A minibinder against the bacterial chaperone DnaJ

The surface that the binder covered on bacterial DnaJ was mostly helical, a spread of aromatic and aliphatic side chains with polar and charged residues among them. The starting binder had 67 residues and three helices.

Target sequence: MLVNKTLHHAYGTEQASTTDNNELKVPKSDNPLIWPVLSLLQSTNQSWKVHHLASELQAKGLMYNLDPLPEKDLFKRNFLLMNALYELQDILIPKQWLQVKAMEIQIFRIIPANADVQHICDGALRDYYLDWANYDASVNVIQEMLESFWSSYQEYIGVNTQLMHQGHALTVFELDDTATDKDIRKQWRKLALKWHPDREQGNAERFREVCEAWQTLRN

Starting binder: MSDEAIAEIFAGWALTYASSKHGSGHPLSEDELFDILEDLIEDDDDDDDFDFDFDLLFALFRAFRRR

Backbone model:
């Protein structure tokens, strides 16, 4: 049980209304969002997105500020919601499976024909959100995770690790040698979004080329 | 931690971030999220210390990988 004093203070002392006679498992944490989230999930049969759940909790007055720094407040609020979802996942087994993905959060009834639904769960993601040490992650830790993610993604899509010549990289960015670092960063964002392969107008080969030019120009 | 887990963590943060910037309490469609993120990139000139915003935006595209 790793709910810290700040979280308890912000939400007050609220025990989940549990009776062992109802065969519900006791939550492993004092996360105040567990039962409100369950109530929301049970109110419809549709799947949820994580920000939709957050918006509904905010409308109910349950999304408090958890940190004076806006970035850390965002991470803490998101951690609290995702932790509640994974605690519920444990509570609902074996009768129900709660799928937890940022874009698709939904309860399924477990029957012998769909008993392998649990095999879709990413164990590392679950471990992350059940570990309360991650609730108050420092900005440095978050930045290291972002850099790791970016490096791994570039390797996955086949970005060439050999640095592009700077003159060619500027040409890819449609810039000349008078471009400032700010110009380069702004152009990076524009081209990366424009060519992103998940967009209808995107292009994986152009996106890789932009990533390769960025490797050179960011240094 | 796996690359998929990191992507999901950032997708959750990106969705919550984009929703807070939009000021809406309703769920956003994929196209609306792209439009918001495109606008944020153009307007991010005031806080251009944050390469973080692009990495967050990129994680969100992983969340939309269903196309």
């Amino acid at each position: 049980m790793l709910v810290n004093k700040t979280l308890h203070h912000a939400y007050g002392t609220e025990q989940a209304s549990t009776t062992d006679n109802n065969e519900l498992k006791v939550p492993k944490s004092d996360n105040p969002l567990i039962w409100p989230v369950l109530s929301l999930l049970q109110s419809t049969n549709q799947s949820w997105k994580v920000h939709h759940l957050a918006s509904e909790l905010q409308a109910k007055g349950l999304m408090y500020n958890l940190d004076p720094l806006p970035e850390k407040d965002l991470f803490k609020r998101n951690f609290l919601l995702m932790n509640a979802l994974y605690e519920l996942q444990d509570i609902l087994i074996p009768k129900q499976w709660l799928q937890v993905k940022a874009m698709e959060i939904q309860i399924f009834r477990i029957i012998p024909a769909n008993a392998d639904v649990q095999h879709i769960c990413d164990g590392a993601l679950r471990d992350y959100y059940l570990d309360w040490a991650n609730y108050d992650a420092s900005v440095n830790v978050i930045q290291e995770m972002l850099e790791s993610f970016w490096s791994s993604y570039q390797e996955y899509i086949g970005v060439n690790t050999q640095l592009m010549h700077q003159g060619h990289a500027l040409t890819v960015f449609e810039l000349d040698d008078t471009a400032t670092d700010k110009d380069i960063r702004k152009q990076w964002r524009k081209l990366a979004l424009k060519w992103h392969p998940d967009r209808e107008q995107g292009n994986a080969e152009r996106f890789r080329e932009v990533c390769e030019a960025w490797q050179t120009l960011r240094n | 931690m796996s690359d998929e887990a990191i992507a999901e963590i950032f997708a959750g943060w990106a969705l919550t971030y984009a929703s807070s910037k939009h000021g809406s309490g309703h769920p956003l469609s994929e196209d609306e999220l792209f439009d918001i993120l495109e606008d944020l990139i153009e307007d991010d000139d005031d806080d251009d210390d944050f390469d973080f915003d692009f990495d967050l935006l990129f994680a969100l595209f992983r969340a939309f990988r269903r196309r």

Every structure here was predicted, and every binding outcome was inferred from those models rather than measured. Each mutant was made from the current lead, initially the starting binder, and its substitutions were kept only if it became the lead.

1. Tyr17→Met and Ala63→Ile replaced a first-helix tyrosine resting on target Leu74 and a third-helix alanine with no steady contact. Following these substitutions, the complex showed impaired predicted binding. The mutant could not be placed reliably, so neither change could be singled out.

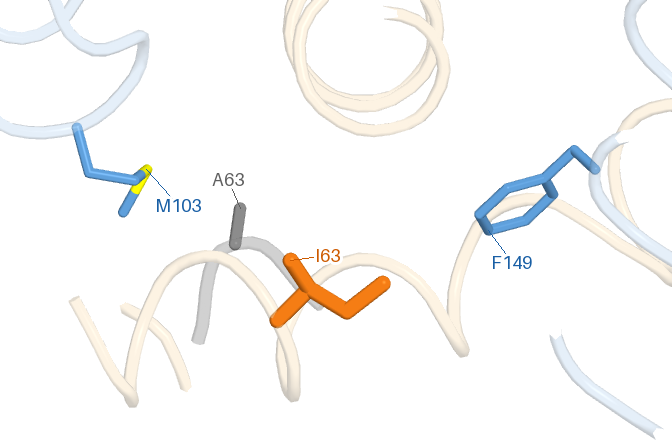
Ala63→Ile overlaid on the earlier pose near target Met103 and Phe149, with the old side chain gray, the new one orange and target residues blue. In every panel, a dashed line is a polar contact in that particular model; only those that persist from model to model count as bonds in the text.

2. Glu8→Leu was paired with Phe61→Thr. Glu8, in the first helix, had hydrogen-bonded to the backbone of target Ala102 and touched target Leu125, while Phe61, in the third, lay against target Leu193 and His196. This form was predicted to perform worse than the current lead. Its pose was uncertain, though leucine could not have supplied that hydrogen bond.

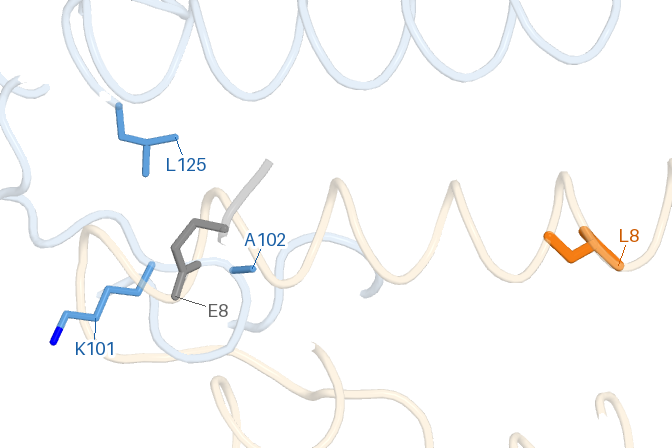
Glu8→Leu overlaid on the earlier pose, with target Lys101, Ala102 and Leu125.

3. Glu8→Lys changed the same glutamate, and Leu28→Met a loop residue whose backbone bonded to target His51. Carrying both, the binder was severely impaired in modelled binding. No dependable pose emerged. Both replacements of Glu8 had fared badly, suggesting that glutamate suited this site, although neither was tested alone.

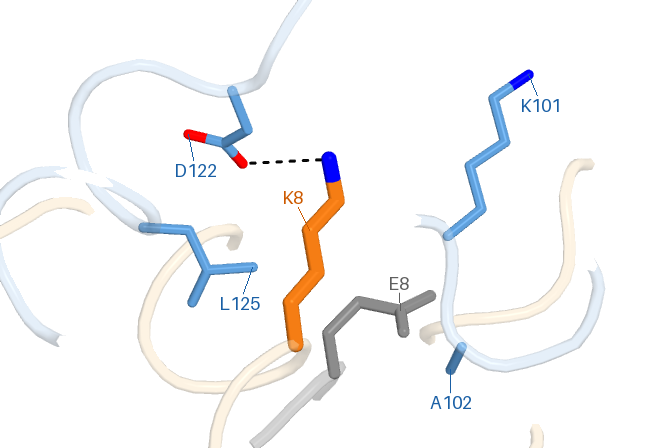
Glu8→Lys beside target Lys101, Ala102, Asp122 and Leu125.

4. Trp13→Tyr and Tyr17→Arg altered the first helix, where the tryptophan met target Phe75, Asn78 and Ile142 and the tyrosine met target Leu74. The computed binding outlook was likely neutral. The pose shifted, putting Tyr13 on target Leu74 and Phe75 and Arg17 on target Leu74. Gains elsewhere may have balanced the lost packing.

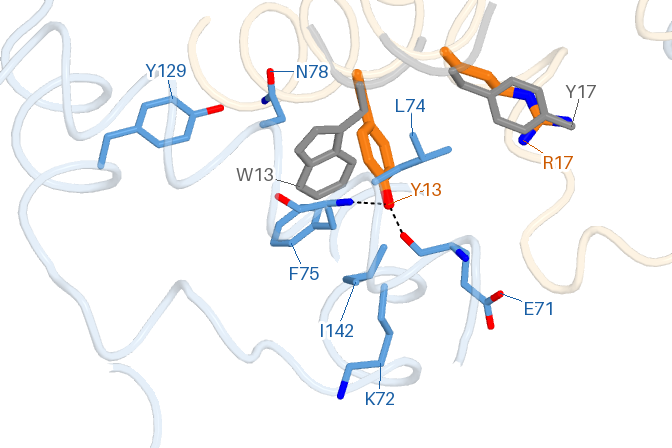
Trp13→Tyr and Tyr17→Arg among target Leu74, Phe75, Asn78 and Ile142.

5. Tyr17→Ile and Ser19→Leu replaced first-helix residues touching target Leu74 and His51, respectively. After these substitutions, predicted binding fell sharply. There was no trustworthy pose to explain it, though leucine may have been too bulky for the serine's place.

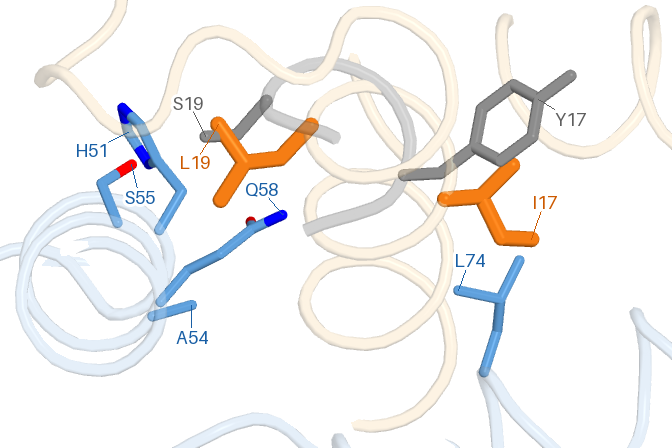
Ser19→Leu and Tyr17→Ile near target His51, Ser55 and Leu74.

6. Phe10→Leu changed a first-helix ring lying on target Met145 and Leu146, and Leu57→Ile a third-helix residue without a steady contact. Against DnaJ, this form performed better in prediction and became the current lead. Leu10 kept both partners and added target Phe149, while Ile57 stayed unengaged. Binder Thr16 also gained a hydrogen bond to target Asn78. Leucine plausibly fitted this hydrophobic patch better, but its effect was not isolated.

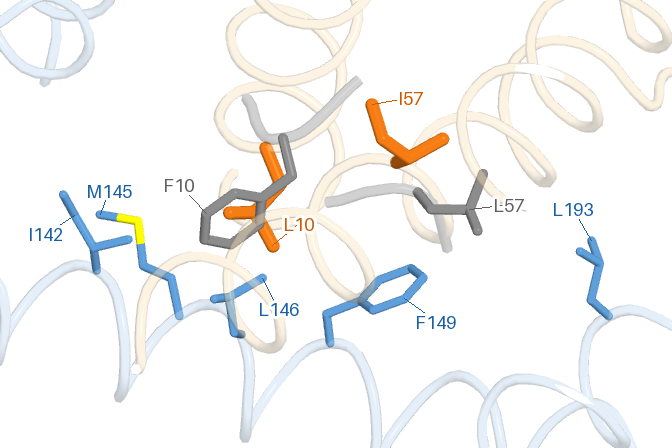
Phe10→Leu and Leu57→Ile with target Met145, Leu146, Phe149 and Leu193.

7. Leu28→Phe and Leu56→Asn replaced leucines that only grazed target His51 and Leu146, respectively. With this pair, the binder was expected to bind less well than the current lead. Phe28 settled on target His51, and Asn56, in the third helix, on target Leu146 and Trp150. Added contact did not explain the decline, though burying an amide among hydrophobic groups may have been costly.

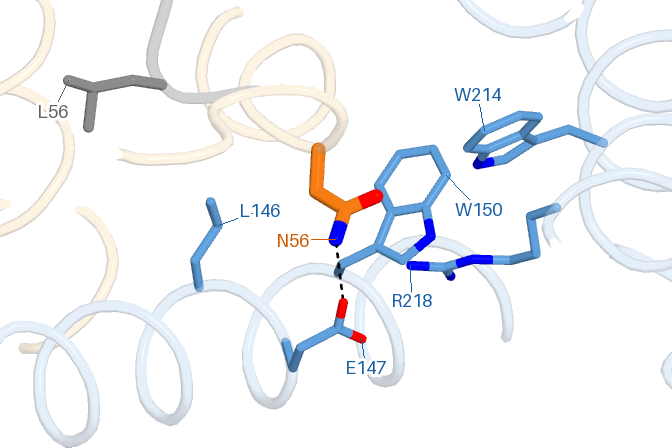
Leu56→Asn near target Leu146 and Trp150, with the old binder overlaid on the new pose.

8. Ile6→Ser and Asp55→Gln changed residues in the first and third helices that leaned on target Met145 and Leu146, respectively. The predicted outlook for binding was likely negative. The pose was unresolved, but serine would offer the methionine little nonpolar surface.

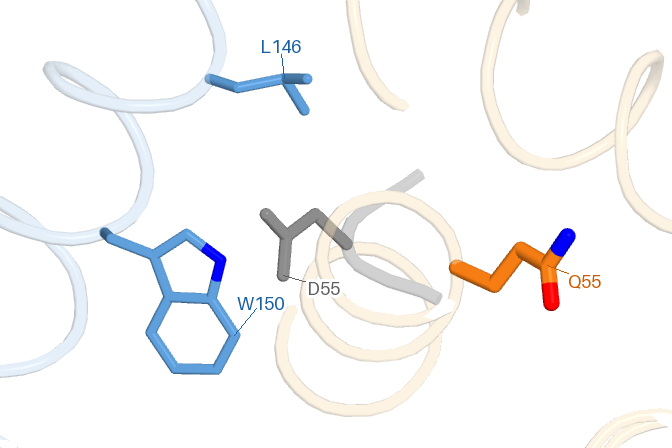
Asp55→Gln overlaid on the earlier pose, beside target Leu146 and Trp150.

9. Ala5→Ile enlarged a first-helix residue on target Ala124 and Leu125, while Glu30→Trp removed a second-helix charge close to target Asp198. Following both, the complex showed essentially unchanged computed binding. Ile5 kept the same partners and Trp30 found none, so extra bulk and relief of like charges apparently brought no net benefit.

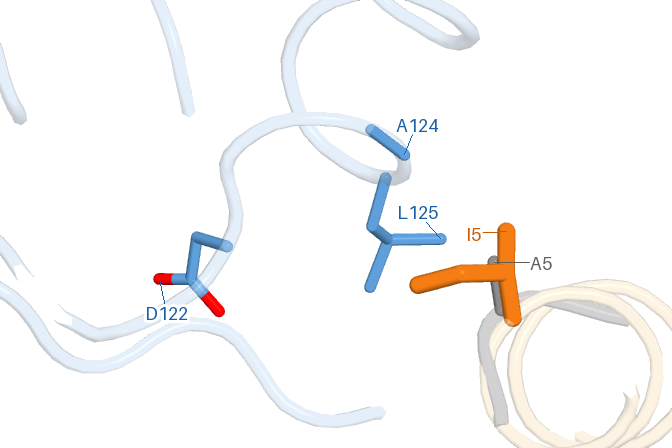
Ala5→Ile beside target Asp122, Ala124 and Leu125.

10. Phe34→Leu and Phe64→Trp replaced a second-helix ring on target Leu193, Asp198 and Arg199 and a third-helix ring on target Met103. This form was predicted to outperform the current lead, and replaced it. Leu34 retained only target Arg199, which lost its salt bridge to binder Glu38, while Trp64 spanned target Met103 and Lys49. The broader indole and new contacts elsewhere, including binder Trp13 on target Ala137, may have outweighed the losses.

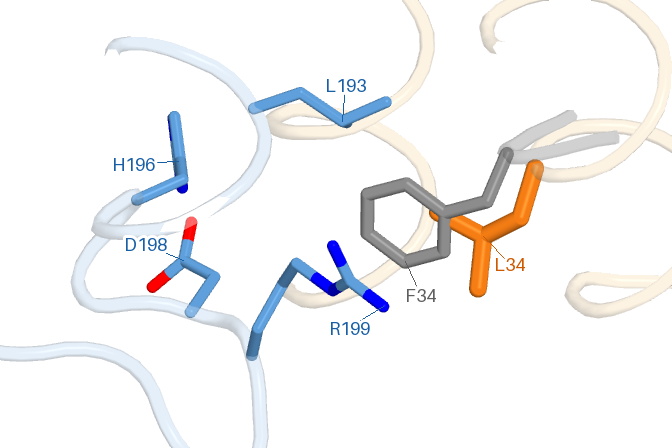
Phe34→Leu with target Leu193, His196, Asp198 and Arg199.

11. Tyr17→Leu came with Arg67→Gln. The tyrosine now rested on target Glu71, and the terminal arginine touched target Met103 and formed a salt bridge with target Glu104. Carrying these, the binder improved in predicted binding and became the current lead. Leu17 kept the tyrosine's contact, Gln67 had no steady partner, and binder Leu28 nestled against target His51. The salt bridge seemed dispensable, but the contacts did not clearly account for the gain.

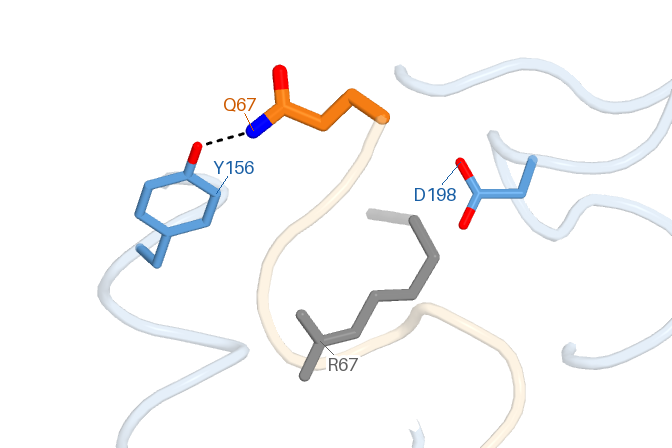
Arg67→Gln with target Tyr156 and Asp198, the old binder overlaid on the new pose.

12. Leu28→Ser shortened the loop residue holding target His51 through both backbone and side chain, and Asp53→Arg reversed a third-helix charge near target Glu71. The modelled binding outlook was strongly negative. Neither new residue made steady contact, and binder Met1, Glu8 and Trp13 each lost some packing. Releasing the histidine probably cost more than easing the repulsion could repay.

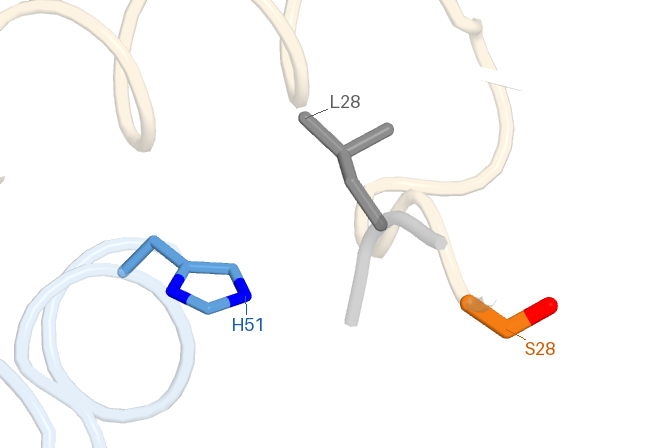
Leu28→Ser beside target His51.

13. Asp45→Trp, in a loop, and Arg62→Tyr, in the third helix, replaced residues that merely brushed target Lys182 and Asp198, respectively. After these substitutions, predicted binding was about the same. Trp45 lay on target Arg189 and bonded through its backbone to target Lys182, while Tyr62 met target Phe149 and Tyr153. Packing lost at binder Leu17 and Leu56 may have offset this.

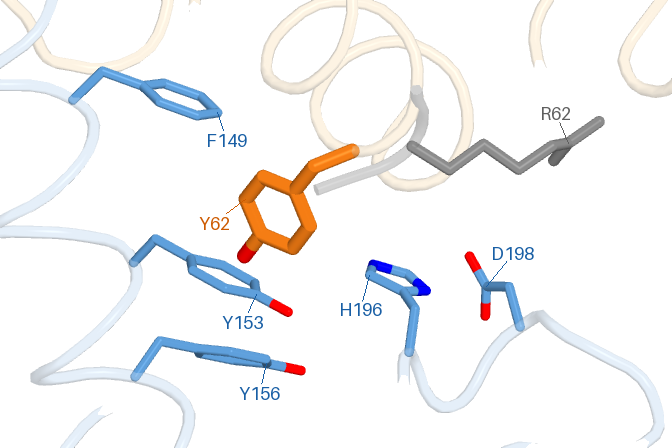
Arg62→Tyr among target Phe149, Tyr153 and Tyr156.

14. Asp48→Tyr changed a loop residue just reaching target Arg185, and Ala63→Leu one with no steady partner. In the models, this form performed on a par with the current lead. Tyr48 made no lasting contact, and Leu63 reached target Phe149 without evident benefit.

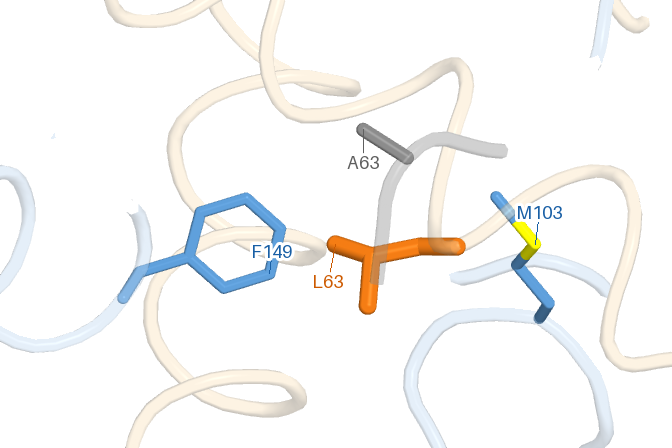
Ala63→Leu near target Met103 and Phe149, with the old binder overlaid on the new pose.

15. Gly12→Ser added a side chain where the first helix skimmed target Val50, Asn78 and Ala102, and Phe61→Ile removed a ring lying on target Leu193, His196 and Arg199. With both, the binder was predicted to bind better and became the current lead. Ser12 hydrogen-bonded to target Asn78, while Ile61 kept only target His196. A small hydroxyl pairing with the amide was a plausible reason, though the credit could not be divided.

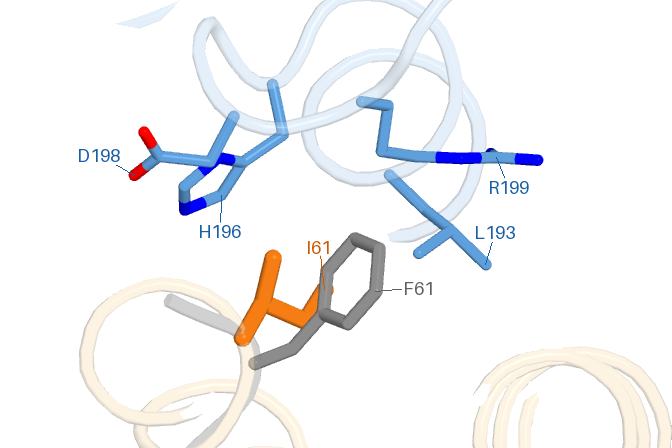
Phe61→Ile with target Leu193, His196, Asp198 and Arg199.

16. His22→Arg altered an unengaged first-helix residue, and Asp51→Tyr a loop residue whose backbone bonded to target Arg189. The expected effect on binding was neutral. Arg22 stayed free, and Tyr51 lost the bond, only grazing target Gln143 and Arg189. Repacking of neighboring binder residues may have compensated.

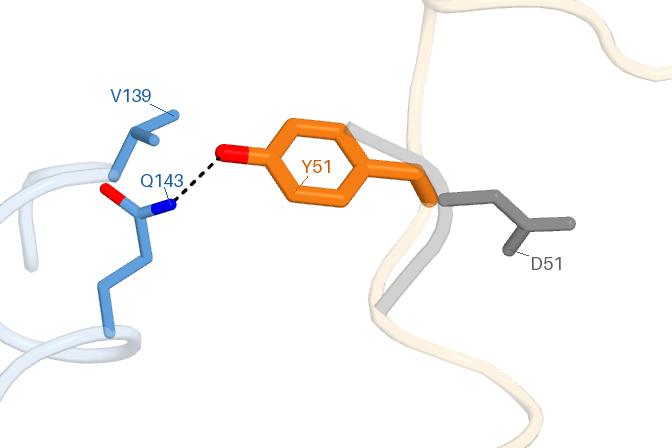
Asp51→Tyr near target Val139 and Gln143.

17. Trp13→Met replaced the indole now seated among target Phe75, Ala137, Ile142 and Met145, and Glu30→Ser a residue with no steady contact. Following these substitutions, the complex showed greatly impaired predicted binding. Met13 lay on target Leu74, Phe75 and Asn78, and packing was lost near the binder's N-terminus, although Ser30 bonded to target Asp198. Since tyrosine had been tolerated at position 13 in an earlier pair, losing the aromatic ring was the likelier cause.

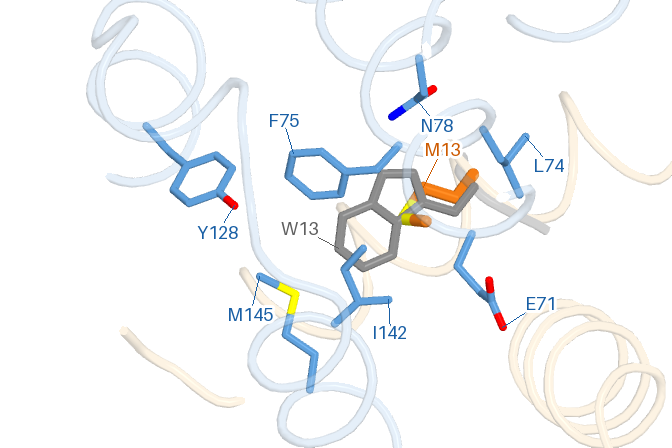
Trp13→Met among target Leu74, Phe75, Asn78, Ile142 and Met145.

The best design was mutant 15, with a confidently modelled interface and far better predicted binding than the start. It carried Phe10→Leu, Gly12→Ser, Tyr17→Leu, Phe34→Leu, Leu57→Ile, Phe61→Ile, Phe64→Trp and Arg67→Gln.

Final binder: MSDEAIAEILASWALTLASSKHGSGHPLSEDELLDILEDLIEDDDDDDDFDFDFDLIFALIRAWRRQ

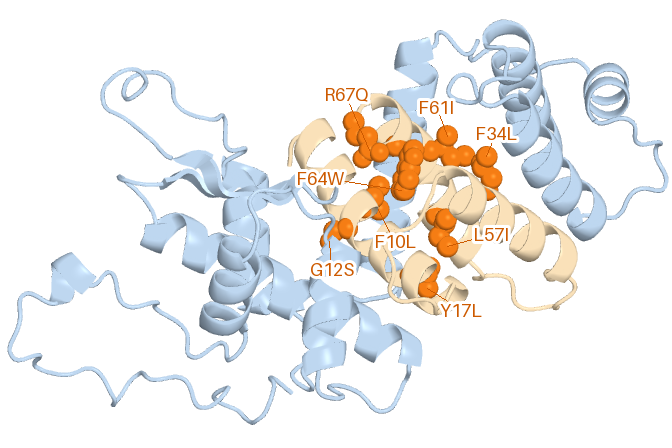
The final complex, with DnaJ pale blue, the binder pale orange and side chains that differ from the start as orange spheres.

The predictions favored a first helix presenting aliphatic Ile6, Ile9 and Leu10 to the patch around target Met145, with an aromatic residue at position 13 beside target Phe75. Its favored polar residues had specific partners: Glu8 bonded to the backbone of target Ala102, and the small Ser12 and Thr16 to target Asn78. Beyond that helix, binder Leu28 held target His51, Ile61 met target His196, and Trp64 covered target Lys49 and Met103. Binder Ile41 and Phe58 packed around target Leu193 but were never varied.

Because substitutions came in pairs, each preference remained an inference. On that footing, the predictions argued against replacing binder Glu8 or Leu28, losing the ring at position 13, enlarging Ser19, or making positions 6 and 56 polar. They tolerated the loss of salt bridges, and did not reliably reward extra bulk or extra contacts.